# Nanobody substitutions against p53 and DNA damage-regulated protein 1

The target is p53 and DNA damage-regulated protein 1 from Mucoromycota.

Target sequence: MDILPVLEERERIADEILTDKLAIVDYDRKRNSNREALNKLKKELKNESKVWINLGDMFIRMEKDKVQTLVNKDQQHLDSEISKLHENMKEKSTRLEQIEKGNIERMGGFNLKPIEAKDIYNITRMK

Starting nanobody (VHH) binder, numbered sequentially: QLQLVESGGGLVQAGGSLRLSCTASGSLNYMGWFRQGPGKEREFVAVIKLSGGRIYYVDSVKGRFTISRDNAKNTLYLQMNSLKSEDTAVYYCAANAYFGIIFEYWGKGTRVTVSS

Folding the sequences together gives this model.
């Protein structure tokens, strides 16, 4: 029985989980930056009617009310994306556990006998 | 606490030069200069992306103003040459935080007056 495809699937899923974790970190940094922006709009920029924004290297002056709306929508989007990533990681973790269970059952299904000292001796002498 | 402190403003004759500076630190994406002339709205002048150094100018200052940054000193500069009376304004240093969508950090401004 070839176990290489099973090991490759385990590694793939583990890599996907790591990628999801890194994406959550990036999204959380954006969420924190948006929260700070909203605070600045309420405090240091309280008296401004328009603010300057950066949209992919485009610098646009926009009404503060519209910017607050856009930032709040982005926060809702980021919350949703982080929640999806958490759900994906939970599903992938469960799948990884199922693959580990299948490996244990498959090895047990081979009806492996306890290894005797004689068997170990023979294996090591064969080289 | 990020604070932006401008310096270098003053009174200068038309055709003259001034160099503005601004210090700031932190995880910043862009730094730049904005200005507000008498009776006018604040306008974009020049910004620099801190990673890679890509620079943007408003058309009215291209060829006359040069933005630059000294990364070791966390200092932003605006070299203003061939000044015109229309360049008279309060010049503000501003910064856009890393991952930030707005220019949320602003200095108090430095006045530049260009006399004929």

Every structure described here, and every gain, loss or lack of effect, is computed rather than measured.

## 1. I101->V/I102->H

The binder substitutions I101->V/I102->H reduce predicted binding relative to the starting design, which is retained. Originally, binder I101 forms a backbone-to-backbone hydrogen bond with target N54, and binder I102 rests against target A37, L41 and I53. The variant cannot be placed reliably. A polar histidine may suit that hydrophobic patch poorly, although shortening residue 101 could also contribute.

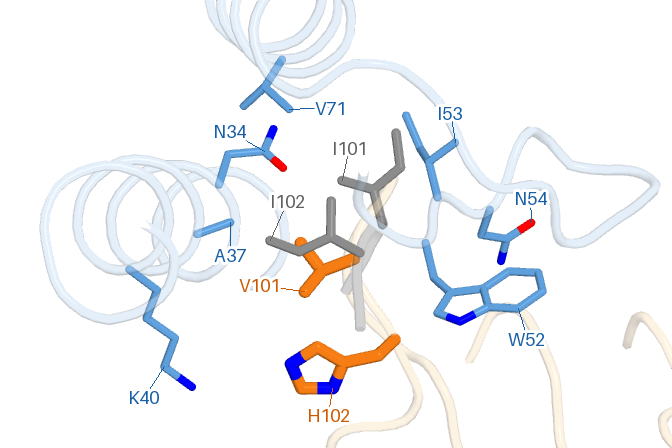
I101->V/I102->H, with old side chains in gray, new ones in orange and target residues, including A37, I53 and N54, in blue. In every panel, a dashed line is a polar contact in that particular model; a bond that most other predictions lack is treated as absent in the text.

## 2. N29->Y/G52->T/F99->G

With N29->Y/G52->T/F99->G, predicted binding is essentially unchanged, and the starting design stays. Neither Y29 nor T52 of the binder holds a lasting contact. Glycine gives up the packing of binder F99 against target R29 and K30, while binder Y30 gains a hydrogen bond to target N54. The ring at 99 may be dispensable here, or its loss may be offset.

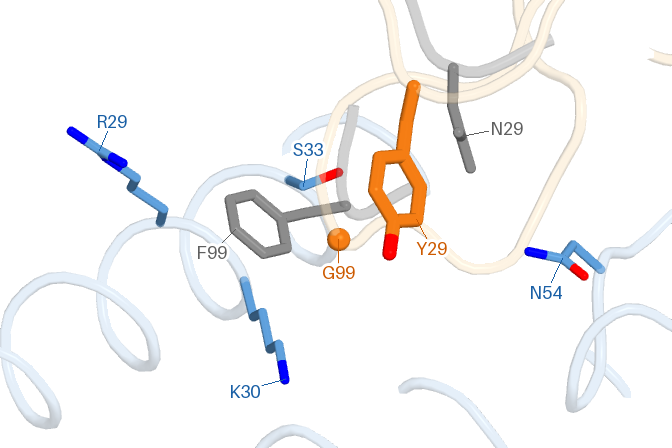
F99->G and N29->Y beside target R29, K30, S33 and N54.

## 3. G100->M/I102->L

G100->M/I102->L comes out far ahead in the prediction and becomes the best design so far. Binder G100 offered only a backbone hydrogen bond to target S33, whereas methionine lays a side chain against helical target residues E36 and A37. Leucine keeps the contacts with target A37 and L41 but leaves I53, which binder I101 and F103 now reach. Added nonpolar burial plausibly explains the gain, though neither substitution is tested alone.

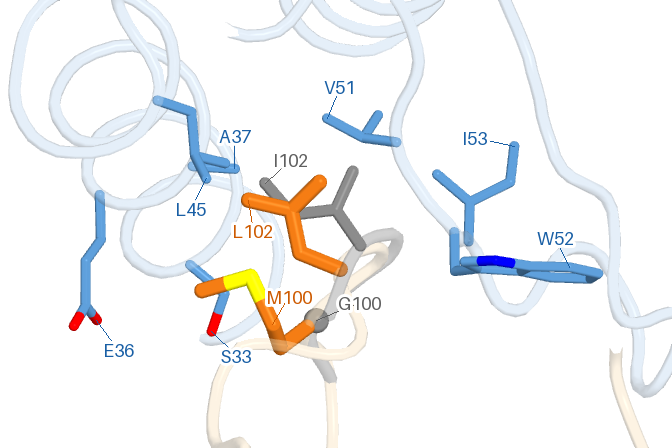
G100->M/I102->L with target residues including S33, E36, A37 and I53.

## 4. Y30->Q/Y56->E/I101->F

Y30->Q/Y56->E/I101->F is expected to hurt severely and is not carried forward. In design 3, both binder tyrosines lie against target F59, and binder I101 sits on target I53 and V71. No dependable binding mode emerges for the variant. Polar replacements may leave the target's F59 poorly covered, and phenylalanine may be too bulky at binder position 101.

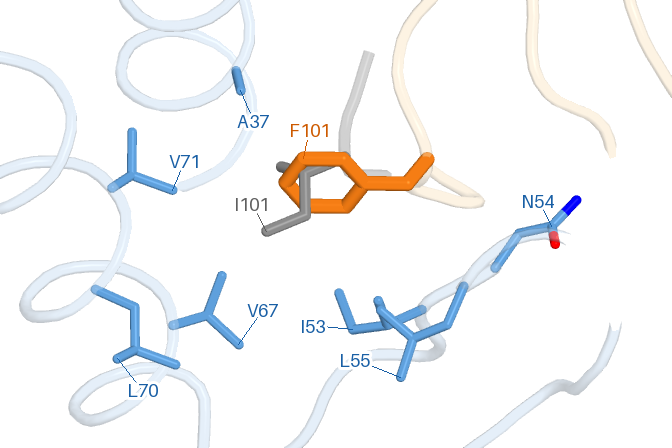
I101->F amid target residues including I53, N54, L55 and V71.

## 5. K49->H/N96->S/I101->K

After K49->H/N96->S/I101->K, predicted affinity decreases sharply, so design 3 stands. Beforehand, binder K49 only grazes target D57, and binder N96 hydrogen-bonds to target N54. The new contacts are uncertain, but lysine would bring a charge to the target's nonpolar I53 and V71, and serine may be too short to reach its N54.

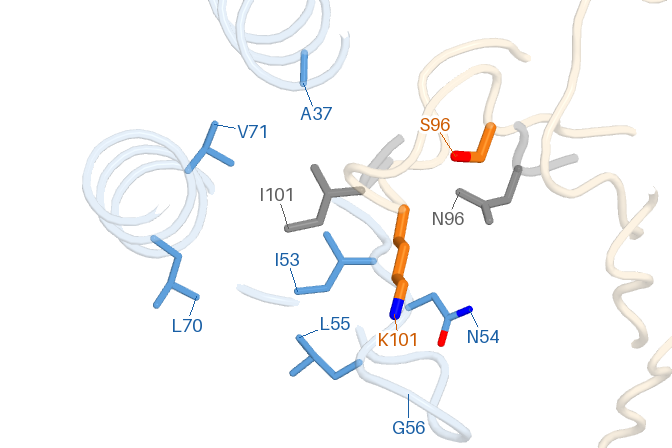
I101->K and N96->S near target I53, N54, L55 and V71.

## 6. N29->L/E104->D

N29->L/E104->D underperforms design 3 in silico and is dropped. Binder L29 makes no persistent contact. Aspartate keeps the salt bridge to target K40 and avoids the glutamate's close approach to the like-charged target E36, so the local contacts do not explain the decline. Losses elsewhere may matter: binder E41 stops packing against target R61, and binder F99 loses a backbone hydrogen bond to target K30.

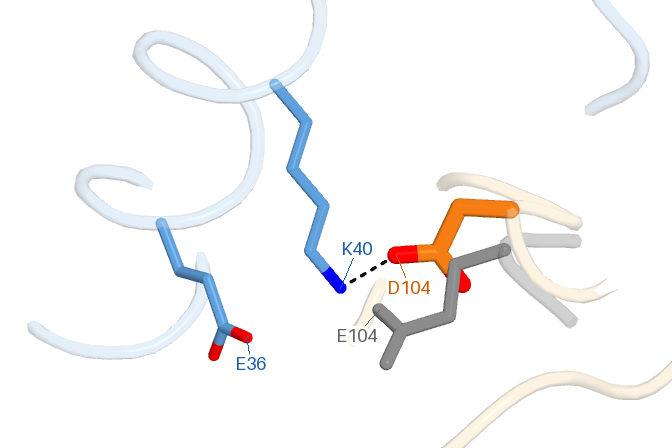
E104->D beside target E36 and K40.

## 7. Y30->T/F99->I

Y30->T/F99->I greatly reduces predicted binding, and neither substitution is kept. In design 3, binder Y30 spans target N54, D57 and F59 and hydrogen-bonds to D57, while binder F99 lies along target R29 and K30. The variant has no reliable modelled orientation. Since design 2 tolerates losing the ring at 99, threonine's short reach at 30 is the likelier cause, though a poor fit of branched isoleucine remains possible.

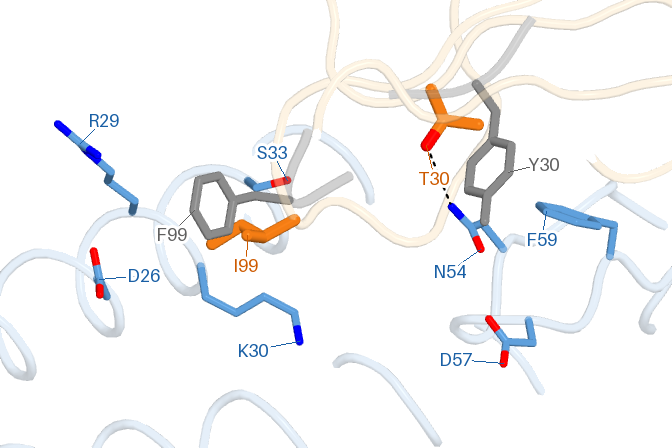
Y30->T/F99->I with target residues including R29, K30, N54, D57 and F59.

## 8. Y30->H/G52->D/F103->L

Y30->H/G52->D/F103->L outperforms design 3 in silico and replaces it as the best design so far. Histidine covers the same target residues as tyrosine but hydrogen-bonds to N54 instead of D57. Leucine preserves the backbone pairing with target W52 and the packing against W52 and F59, while losing I53. Binder D52 does not engage the target steadily. Elsewhere, binder N29 gains a hydrogen bond to target N54, and binder F34 meets target F59 as binder Y56 leaves it. Smaller side chains may let the surfaces settle together, but the individual contributions are unresolved.

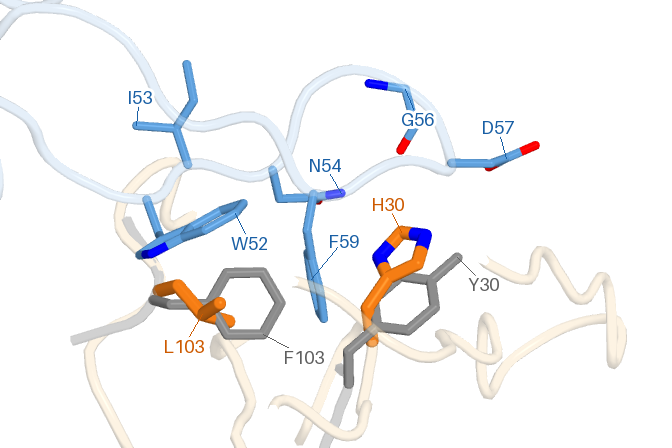
Y30->H and F103->L next to target W52, I53, N54, D57 and F59.

## 9. H30->Y/N96->T/F99->G

H30->Y/N96->T/F99->G comes out behind in the prediction, leaving design 8 in place. Binder positions 29, 30 and 96 all lose their hydrogen bonds to target N54, with the tyrosine bonding to the backbone of target G56 instead. Glycine also removes the packing against target D26, R29 and K30. Because F99->G is tolerated in design 2, the disrupted polar network seems the stronger explanation.

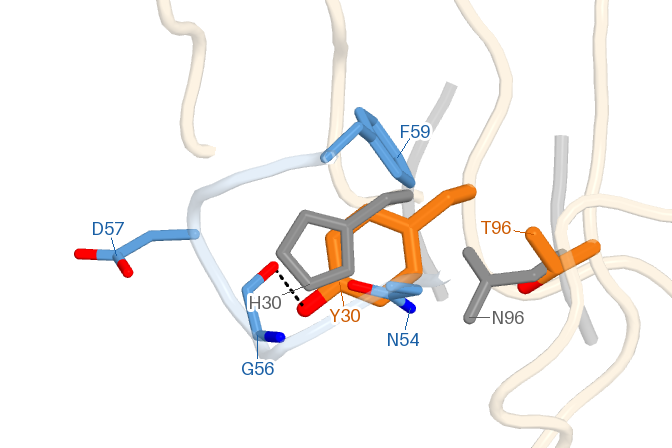
H30->Y and N96->T around target N54, G56, D57 and F59.

## 10. G32->H/Y98->G

For G32->H/Y98->G, predicted affinity decreases steeply, and design 8 is retained. Binder G32 and Y98 only brush target F59 and S33, respectively, and the variant's placement is uncertain, so contacts explain little. Histidine may crowd the space that glycine leaves beside target F59, or glycine at 98 may loosen the binder's long binding loop.

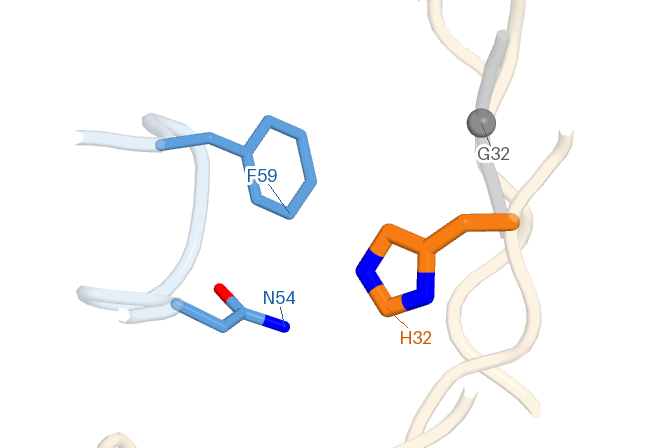
G32->H near target N54 and F59.

## 11. L50->T/L103->V

L50->T/L103->V is expected to help, and this becomes the best design so far. Binder position 50 has no consistent target contact before or after. Valine maintains the backbone pairing with target W52 and the packing against W52 and F59, and adds I53. Binder H30 also gains a hydrogen bond to target D57. Valine's preference for an extended backbone may suit pairing with this target strand, although an indirect effect of threonine cannot be excluded.

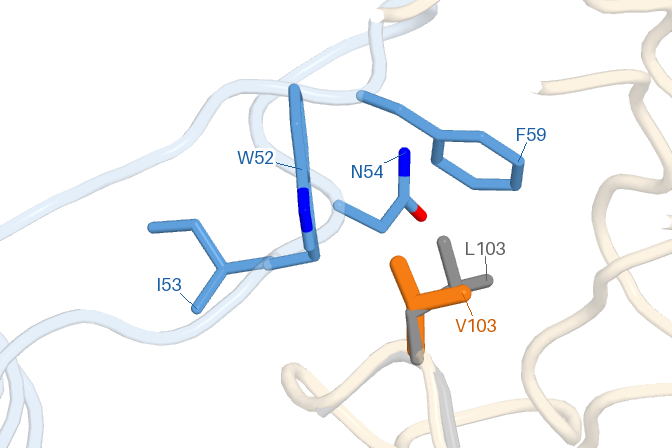
L103->V alongside target W52, I53, N54 and F59.

## 12. G32->R/R54->K/Y98->N

G32->R/R54->K/Y98->N falls far behind design 11 in the prediction and is discarded. Before the change, binder R54 forms a salt bridge with target D57, while binder G32 and Y98 make only glancing contacts. No trustworthy complex results. As in design 10, a large residue at 32 accompanies the loss of Y98, so crowding or an altered loop could be responsible, as could a disturbed salt bridge.

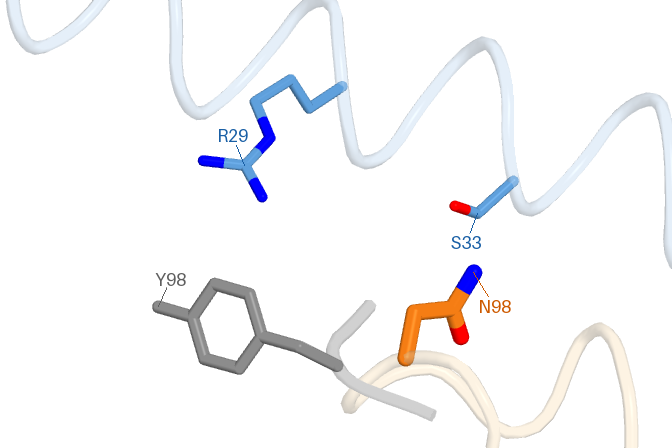
Y98->N, with the variant laid onto the earlier design's pose, beside target R29 and S33.

## 13. M100->L/I101->N

With M100->L/I101->N, predicted binding is strongly reduced, so design 11 stays. There, binder M100 covers target E36 and A37, and binder I101 contacts target I53 and V71. The variant's interface cannot be assigned with confidence. Asparagine would put a polar amide into a hydrophobic site, and branched leucine may not follow the helix as flexible methionine does.

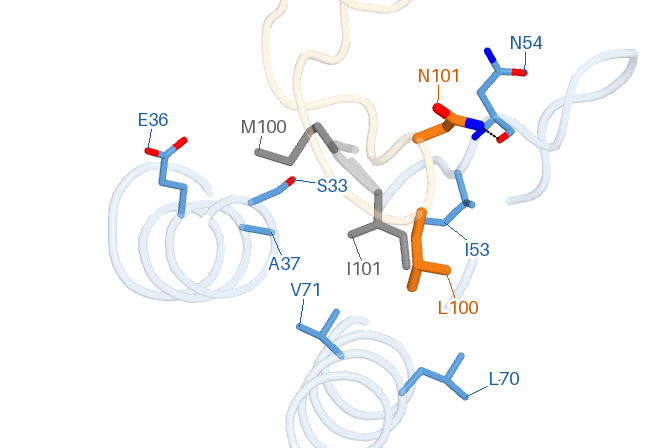
M100->L/I101->N with target residues including E36, A37, I53 and V71.

## 14. F99->Y/V103->Y

F99->Y/V103->Y underperforms by a wide margin in silico and is not adopted. Both tyrosines keep the earlier contacts: binder Y99 adds a hydrogen bond to target D26, and binder Y103 additionally reaches target N54. However, binder N29 loses its hydrogen bond to target N54, and binder H30 loses its hold on target D57. The bulky ring at 103 may disturb this network at a cost that outweighs the added contacts.

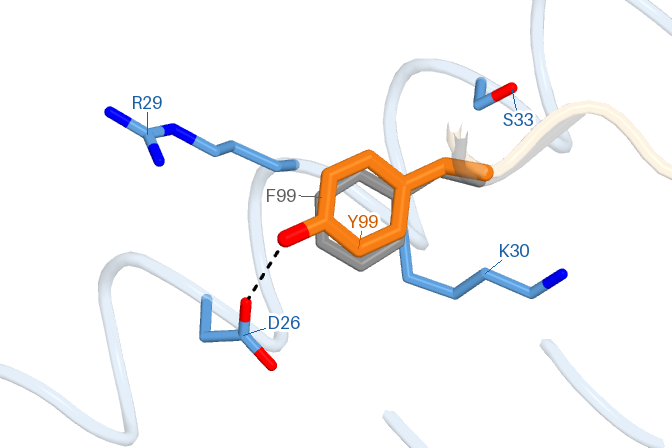
F99->Y beside target D26, R29, K30 and S33.

## 15. V47->A/K49->V

V47->A/K49->V is expected to hurt substantially, and design 11 is kept. Alanine still contacts target F59, as binder V47 did, but valine at 49 cannot replace the lysine's salt bridge to target D57. Binder H30 also disengages from D57, and binder N29 loses its hydrogen bond to target N54. Loss of partners for the acidic target loop is a plausible cause, perhaps compounded by the smaller side chain at 47.

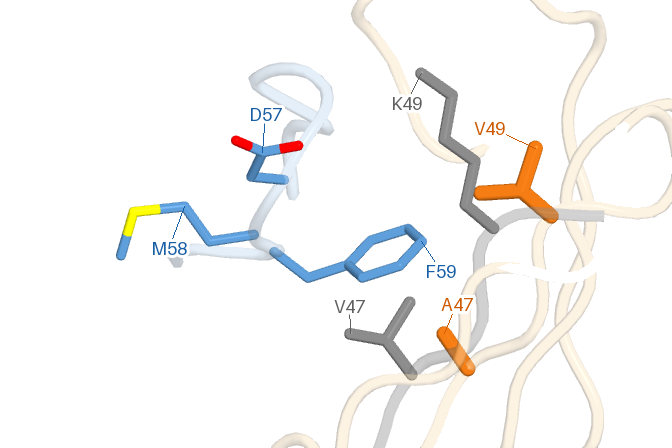
V47->A/K49->V near target D57, M58 and F59.

## Overall design and target preferences

Design 11 is the best overall and comes out far ahead of the start in the prediction, with a confidently modelled interface. It carries Y30->H/L50->T/G52->D/G100->M/I102->L/F103->V.

Final sequence: QLQLVESGGGLVQAGGSLRLSCTASGSLNHMGWFRQGPGKEREFVAVIKTSDGRIYYVDSVKGRFTISRDNAKNTLYLQMNSLKSEDTAVYYCAANAYFMILVEYWGKGTRVTVSS

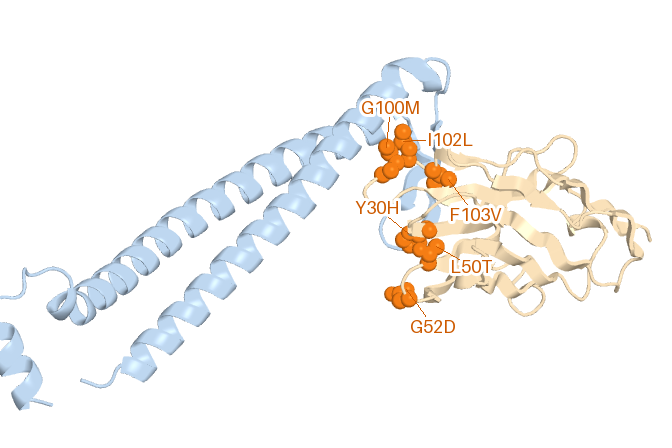
The whole final complex, with the target in pale blue, the binder in pale orange and side chains that differ from the start as orange spheres.

The predictions favor a hydrophobic binder segment at 100–103 whose backbone pairs with the target strand at W52 and N54. Methionine at 100 and leucine at 102 cover the target helix around A37, isoleucine at 101 meets target I53 and V71, and a compact aliphatic residue suits 103. Binder F34, F44, V47 and W106 add nonpolar cover over the target's W52 and F59 patch.

They also favor a polar network beside that core. Binder N29, H30 and N96 hydrogen-bond to target N54, while H30 and the positively charged K49 and R54 engage target D57. Acidic binder E41 and E104 pair with target R61 and K40, respectively.

The predictions argue against replacing binder I101, enlarging G32 while removing Y98, placing glutamine or threonine at 30, histidine at 102 or tyrosine at 103, and removing the charge at 49. Each preference is inferred from substitutions made in combination.